A binder for this helix-turn-helix protein faces a mixed surface. Leucines and prolines lie among charged and amide side chains, spread over short helices and long stretches of loop. The chemical problem is to cover the greasy parts while leaving the polar groups with partners. The structures and binding changes described here are a computational model's predictions, not observations.

The target sequence is: MPDVNLPAYPLLEQILKLKGFSLQPMYSNREVAEIFGVSIRAIQDRIKRGGLTPRNLPGRARFLPLDLEQFLANSLKTIR

The starting antibody Fv, with its heavy and light variable domains, is: VH: EVQLVQSGAEVKKPGASVKVSCKASGYTFTYDDMHWVRQAPGQGLEWMGRIDANSGTTNYAQKFQGRVTMTRDTSISTAYMELSRLRSDDTAVYYCARGWTLYWGQGTLVTVSS VL: QSVLTQPPSVSEAPRQRVTISCSGSSSSSLINYIHWYQQLPGKAPKLLIYYAILRAAGVSDRFSGSKSGTSASLAISGLQSEDEADYYCAAIDFNRLRVVFGGGTKLTVL

Predicted starting complex, target first:
């Protein structure tokens, strides 16, 4: 069985690749909205509901890649 | 492809320190955490801690707090784990592992014997 | 620290199916972040299943993961002699930035 190099953020990096974005060290609310293809208001709603937890980061950055990956992993449905 | 190449096996006496290196290639080193995990002969996997390769921030398992130091050198894409005040039950294979899905290096045997 | 419990050993005949469970005292909050690893004798662990249910690329579809409540399971169908290995679950605690390993399960193919 061949060894497979899974990227560090497999769910996030799949989306980034499909949209032609590169991985960044930090993300703003607007950048997250663009990556997920949703409105900034939808991101703000996720923050209010506790699905995304913003960090105190420089400038407009609010999320690390691991925060986005955690959110995506938590959104997976059980397959039967 | 991603590679993690660890330093060679070491034999140490009780009371000494060991520093294991892990050179990474095939990805942007500063974008991922590096984990260190050990496995004593015949035993299970034991998480020791991690370092954020970008910031240098560390989190250690309580068992190793005070004895372990994890560092990195971003200019050569290399992570380090140093364990001090070695004792015989520190004999184990020490692995580095990239990211939170854990891509593993080949392991480094550290033998502590008098 | 959280503890993940696995059976110490499981065994089954060739071509049959086996399951390995992984459960813990705080696993409900971490159930979506369970990974499964295969460790062949003398080798480093290798990822099989991530986020409880996703198969890593290149891993045979004889391996599958599932979750229910506070427990995750690895299933291996069509058992082959080369499946003899130790199997570990790990939970990723993104909030505390820690990894918790299960105790491991030795699989014997009879």
């Amino acid at each position: 069985m061949p060894d497979v190099n899974l990227p560090a953020y497999p769910l996030l990096e799949q989306i980034l690749k499909l949209k032609g974005f590169s991985l960044q060290p930090m993300y703003s609310n607007r950048e997250v909205a663009e990556i997920f293809g949703v409105s900034i208001r939808a991101i703000q709603d996720r923050i209010k509901r506790g699905g995304l937890t913003p960090r105190n980061l420089p400038g407009r950055a609010r999320f690390l890649p691991l925060d986005l990956e955690q959110f995506l992993a938590n959104s997976l449905k059980t397959i039967r | 492809e991603v590679q993690l190449v660890q330093s060679g096996a070491e034999v140490k006496k009780p009371g000494a320190s060991v520093k294991v290196s892990c050179k990474a290639s095939g990805y942007t080193f500063t974008y991922d955490d590096m984990h260190w995990v050990r496995q004593a002969p015949g035993q299970g996997l034991e998480w020791m801690g991690r370092i954020d390769a970008n910031s240098g921030t560390t989190n250690y398992a309580q068992k190793f707090q005070g004895r372990v130091t994890m560092t990195r050198d971003t200019s050569i894409s290399t992570a380090y784990m140093e364990l001090s005040r070695l004792r015989s039950d520190d004999t184990a294979v020490y692995y580095c592992a990239r990211g939170w899905t854990l891509y593993w290096g080949q392991g480094t045997l550290v033998t502590v014997s008098s | 620290q959280s503890v993940l419990t696995q059976p110490p050993s499981v065994s089954e005949a060739p071509r049959q199916r086996v399951t390995i469970s992984c459960s813990g005292s705080s696993s409900s909050s971490l159930i979506n972040y369970i990974h499964w690893y295969q460790q062949l004798p003398g080798k480093a662990p290798k990822l099989l299943i991530y986020y409880a249910i996703l198969r890593a690329a290149g891993v045979s579809d004889r391996f599958s993961g599932s979750k229910s409540g506070t427990s995750a399971s690895l299933a291996i169908s069509g058992l082959q002699s080369e499946d003899e290995a130790d199997y570990y679950c790990a939970a990723i605690d993104f909030n505390r930035l820690r990894v918790v390993f299960g105790g491991g399960t030795k699989l014997t193919v009879l």

Residues are numbered sequentially along each chain, not by an antibody scheme. Each candidate is built on the current lead, the best design so far, and compared with it.

## Light Y33F and L54Y

Is the candidate with light Y33F and light L54Y a gain or a loss for binding? The prediction is a loss. In the starting design, light Y33 in CDR-L1 rests against target Q70 and A73, and light L54 in CDR-L2 touches target L76. With a hydroxyl removed at one site and a ring added at the other, the model finds no reliable binding arrangement. This candidate cannot separate the two effects.

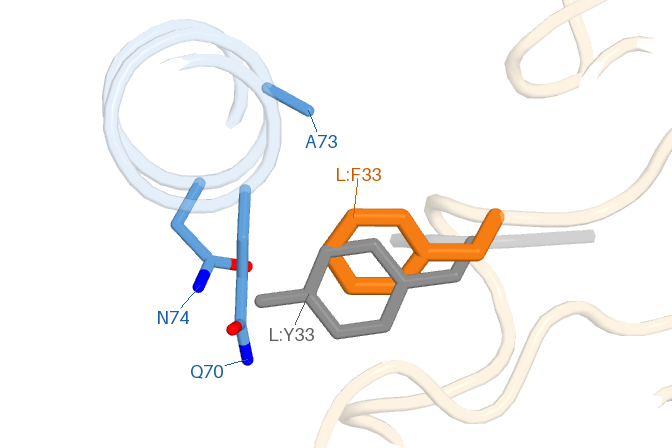
Light Y33F beside target Q70, A73 and N74, with the old side chain gray, the new one orange and the target's residues blue. The close-ups each come from a single predicted structure, whose polar contacts are dashed; the text goes by what most predictions agree on, which may be fewer bonds.

## Heavy Y31L

Does heavy Y31L outperform the current lead? Yes, it is predicted to bind better. The CDR-H1 tyrosine lies against target L23 and P25. Leucine keeps those contacts and adds Q24 between them, so a smaller aliphatic side chain may follow this largely nonpolar loop more closely than a flat ring. The substitution is carried forward.

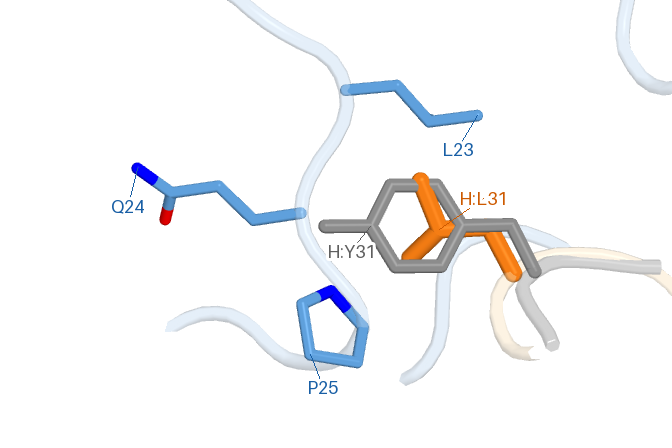
Heavy Y31L with target L23, Q24 and P25.

## Light F94G

What does light F94G do to the interaction? In the model, it tightens it greatly. In the current lead, this CDR-L3 phenylalanine leans on target Q70. Glycine instead hydrogen-bonds through its backbone to target R55 and Q70. Elsewhere, heavy W100 gains contact with target Y9 and L66, and heavy N54 with P25, while light L97 leaves L66.

Removing the ring probably lets the loop approach its polar partners and the whole Fv settle differently. This candidate becomes the lead.

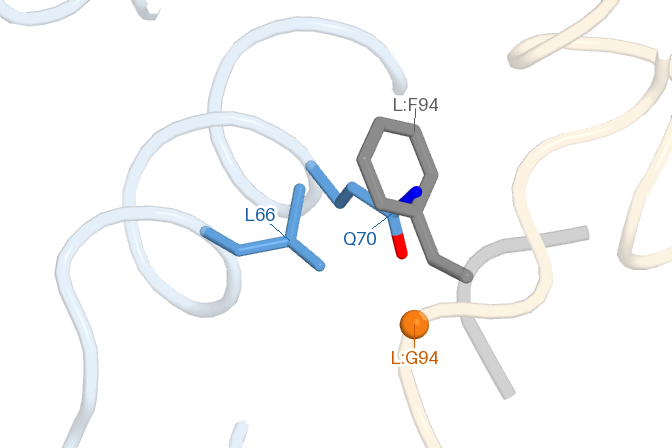
Light F94G with target L66 and Q70.

## Light Y51K

Is light Y51K likely to make the binder stickier? No, likely far less sticky. This CDR-L2 tyrosine nestles against target L11, E69, A73 and L76 and hydrogen-bonds to E69. Lysine could in principle pair with that glutamate, yet the candidate has no dependable pose. A flexible, charged chain seems a poor replacement for a broad ring among mostly nonpolar neighbours.

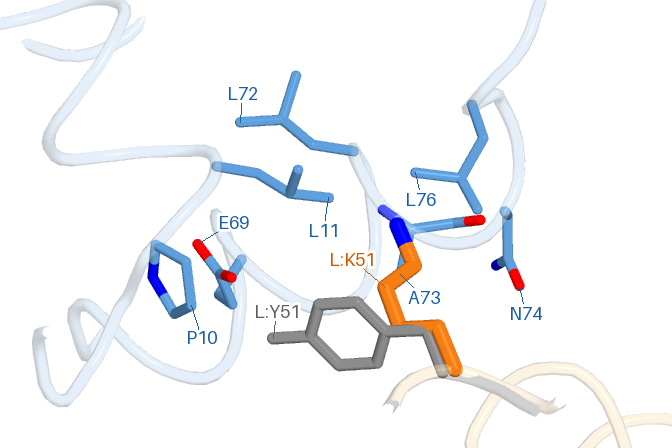
Light Y51K laid onto the earlier design's pose, with target P10, L11, E69, L72, A73, N74 and L76.

## Heavy G99L

Does heavy G99L at least match the current lead? No, its predicted binding falls far short. The CDR-H3 glycine only grazes target A8, and with leucine there the model cannot place the binder with confidence. So light a contact does not explain the loss. There may be no room for a side chain, or the loop may need glycine's backbone freedom.

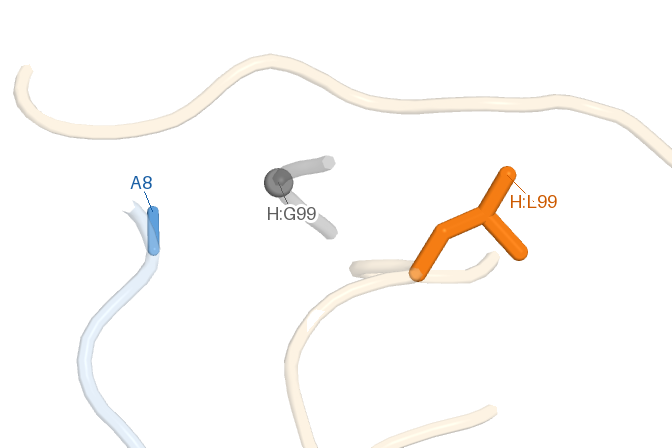
Heavy G99L laid onto the earlier design's pose, near target A8.

## Heavy W100M and light L54M

How does binding fare with heavy W100M and light L54M? It is predicted to be badly impaired. Heavy W100 in CDR-H3 spans target Y9 and L66, while light L54 meets target L76. The double methionine candidate yields no trustworthy complex. Methionine is nonpolar but lacks tryptophan's wide, rigid face, which is a plausible cause, although either substitution could be responsible.

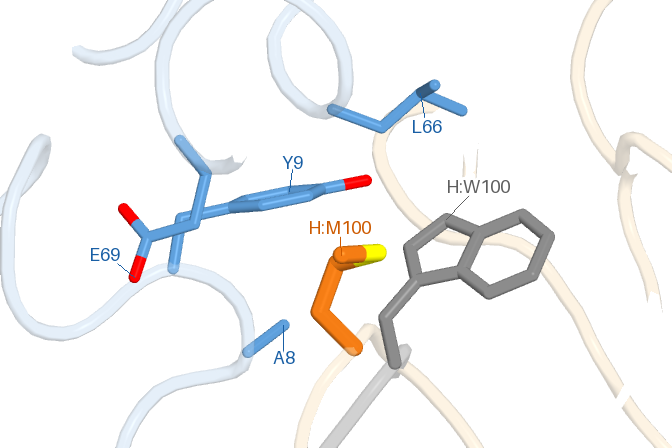
Heavy W100M with target A8, Y9, L66 and E69.

## Heavy T101V

Would you call heavy T101V a gain or a loss? Seemingly a large loss, going by the model. This CDR-H3 threonine sits against target L6 and P10, and the valine version has no well-defined pose. Those nonpolar contacts do not explain the result, since valine has nearly the same shape and is greasier. The hydroxyl may support the loop's own conformation.

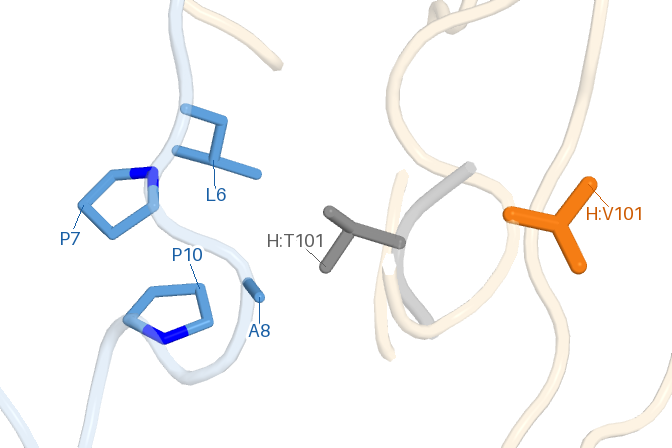
Heavy T101V laid onto the earlier design's pose, with target L6, P7, A8 and P10.

## Light Y33D and Y51S

Does the candidate with light Y33D and light Y51S outperform the current lead? No, it is computed to bind far worse. In the lead, light Y33 covers target Q70, A73 and N74 and hydrogen-bonds to N74, while light Y51 covers L11, E69, A73 and L76 and bonds to E69. With both replaced, the binder's position becomes uncertain. Short polar side chains probably leave this helix poorly covered, though the loss cannot be divided between them.

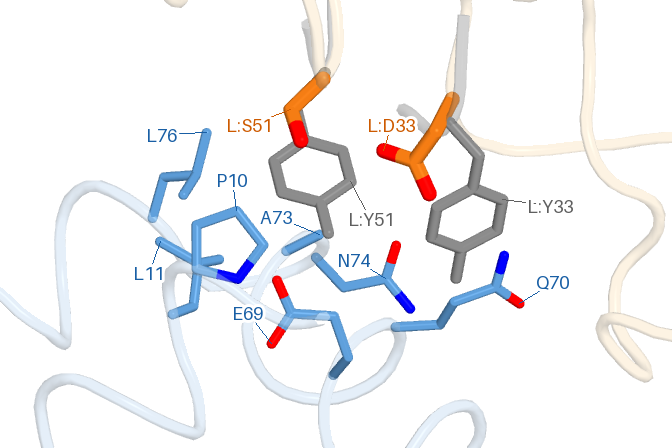
Light Y51S and Y33D laid onto the earlier design's pose, with target P10, L11, E69, Q70, A73, N74 and L76.

## Light L97Y

What does light L97Y do to the interaction? It is expected to loosen it severely. The CDR-L3 leucine touches target R55 and L64, whereas tyrosine keeps only R55. Heavy N54 also loses target P25, and light I92 loses L66. The larger ring seems to fit badly and displace nonpolar contacts beyond its own site.

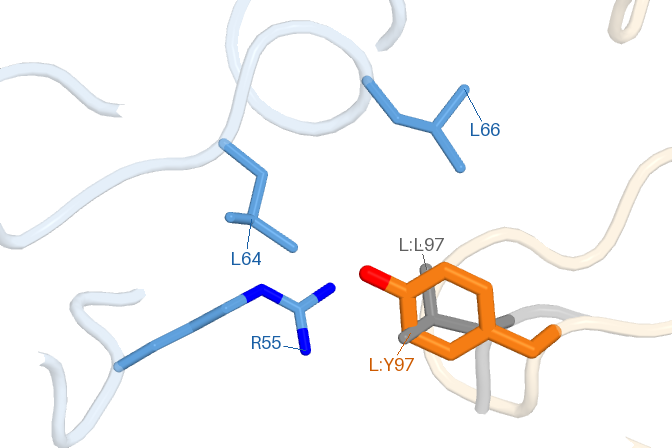
Light L97Y with target R55, L64 and L66.

## Heavy R98Y

Is heavy R98Y likely to make the binder stickier? No, the model makes it much less sticky. This CDR-H3 arginine donates a hydrogen bond to the backbone of target L6. Tyrosine gives that up and rests on target A8, while heavy D32 gains packing and a hydrogen bond with target Y9. The new contacts do not compensate, which suggests that arginine's hold on the target backbone matters.

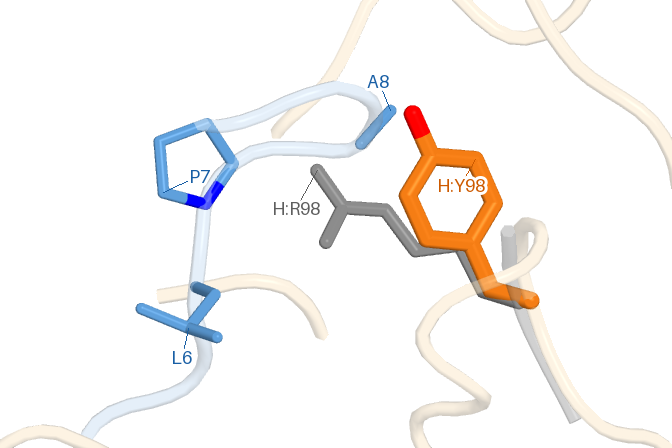
Heavy R98Y with target L6, P7 and A8.

## Light Y51L

Does light Y51L bind at least as well as the current lead? No, the prediction puts it far below. Leucine might suit target L11, A73 and L76, but it cannot reproduce the tyrosine's hydrogen bond to E69, and no convincing pose emerges. Taken with the lysine result, this suggests that neither charge nor greasiness alone can replace a ring with a polar tip.

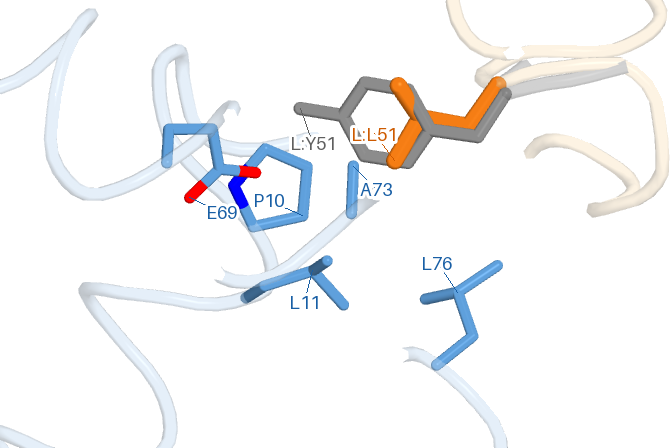
Light Y51L laid onto the earlier design's pose, with target P10, L11, E69, A73 and L76.

## Heavy N54Y and light A56P

How would you characterise binding with heavy N54Y and light A56P? It improves in the model. In CDR-H2, heavy N54 touches target P25, and tyrosine extends that contact to M26. In CDR-L2, light A56 has no lasting target contact, whereas proline meets target V4. Both add nonpolar contact with target loops, so either or both may account for the gain. They enter the lead together.

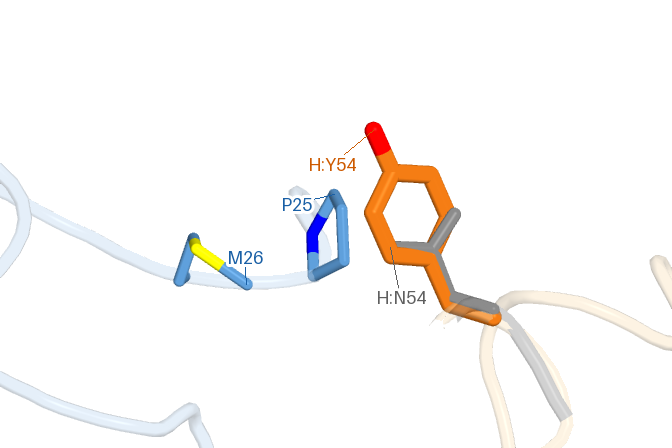
Heavy N54Y with target P25 and M26.

## Light Y33I

Is light Y33I a gain or a loss for binding? A large predicted loss. The tyrosine lies along target Q70, A73 and N74 and hydrogen-bonds to N74. With isoleucine, the model cannot settle on a complex. Isoleucine branches right beside the backbone, which may crowd this site or disturb CDR-L1.

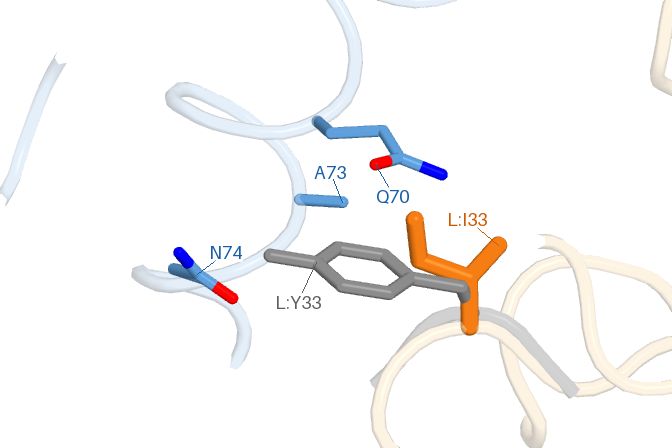
Light Y33I laid onto the earlier design's pose, with target Q70, A73 and N74.

## Light Y33L

Does light Y33L outperform the current lead? No, they are predicted to perform alike, and the lead stays. Of the tyrosine's partners, leucine keeps only target Q70. Light L54 loses target L76, and light I92 loses its backbone bond to Q70. In exchange, light K46 hydrogen-bonds to the backbone of target M1, and light N95 to Q70.

These shifts appear to balance. Since leucine and isoleucine are isomers, their different outcomes point to shape rather than size.

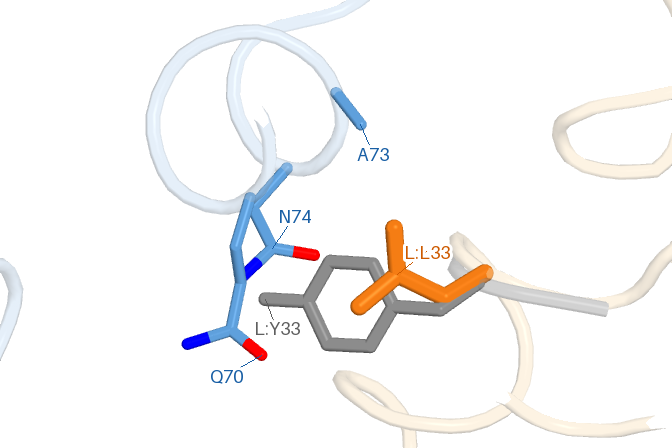
Light Y33L with target Q70, A73 and N74.

## Light I92F

What does light I92F do to the interaction? It loosens it, according to the model. This CDR-L3 isoleucine touches target L66 and hydrogen-bonds through its backbone to Q70. Phenylalanine keeps the bond but loses L66, and new contacts from heavy Y103 to target V4 and N5 do not make up the difference. The compact side chain probably fits better against L66.

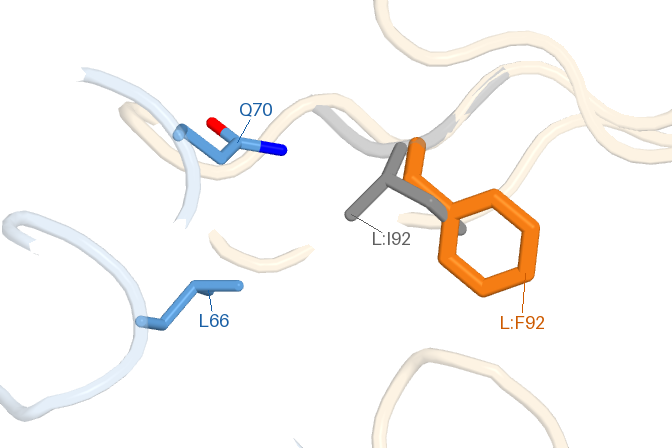
Light I92F with target L66 and Q70.

## Heavy Y54F and light Y33F

Are heavy Y54F and light Y33F together likely to make the binder stickier? No, predicted binding is about unchanged, so neither is kept. Heavy F54 still covers target P25 and M26. Light F33 still covers target Q70, A73 and N74, though the hydrogen bond is gone.

The rings seem to matter more than their hydroxyls. This hints that light L54Y caused the first candidate's loss, but the surrounding design has changed since then.

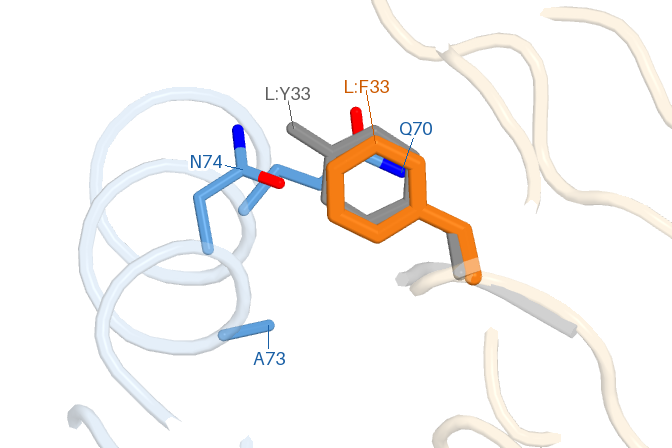
Light Y33F with target Q70, A73 and N74.

## What this target wants

The best design carries heavy Y31L and N54Y with light F94G and A56P. It has a confidently modelled interface and is predicted to bind far better than the start.

Its sequence is: VH: EVQLVQSGAEVKKPGASVKVSCKASGYTFTLDDMHWVRQAPGQGLEWMGRIDAYSGTTNYAQKFQGRVTMTRDTSISTAYMELSRLRSDDTAVYYCARGWTLYWGQGTLVTVSS VL: QSVLTQPPSVSEAPRQRVTISCSGSSSSSLINYIHWYQQLPGKAPKLLIYYAILRPAGVSDRFSGSKSGTSASLAISGLQSEDEADYYCAAIDGNRLRVVFGGGTKLTVL

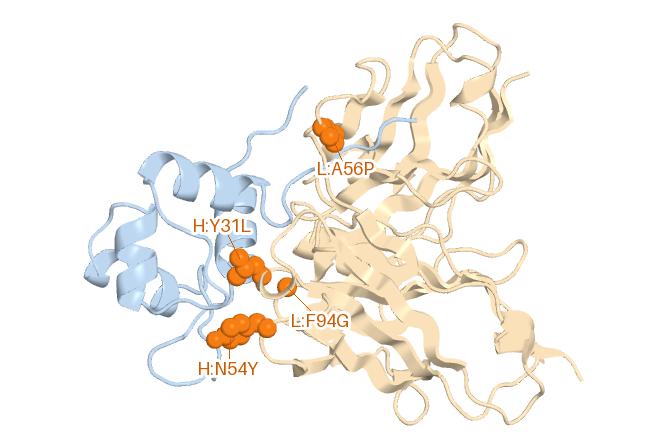
The whole final complex, with the target pale blue, the binder pale orange and the side chains that differ from the start as orange spheres.

Along the target helix bearing E69 to N74, the predictions favor tyrosine at light 51, combining nonpolar coverage with a bond to E69. Light 33 is more forgiving, accepting leucine and, in the later design, phenylalanine. Around target R55, L64, L66 and Q70, they favor glycine at light 94 for backbone hydrogen bonds, flanked by aliphatic light I92 and L97.

Against target L6 to P10, they favor keeping heavy R98, G99 and T101, and probably W100, which was only replaced as part of a pair. The target loop from L23 to M26 suits leucine at heavy 31 and apparently an aromatic ring at heavy 54, whose gain came jointly with proline at light 56 near target V4.

The predictions disfavor rings at light 92, 94 and 97, isoleucine at light 33, and lysine or leucine at light 51. They also argue against bulk at heavy 99 and against losing the polar groups at heavy 98 and 101, even where a greasier replacement looks like a natural fit.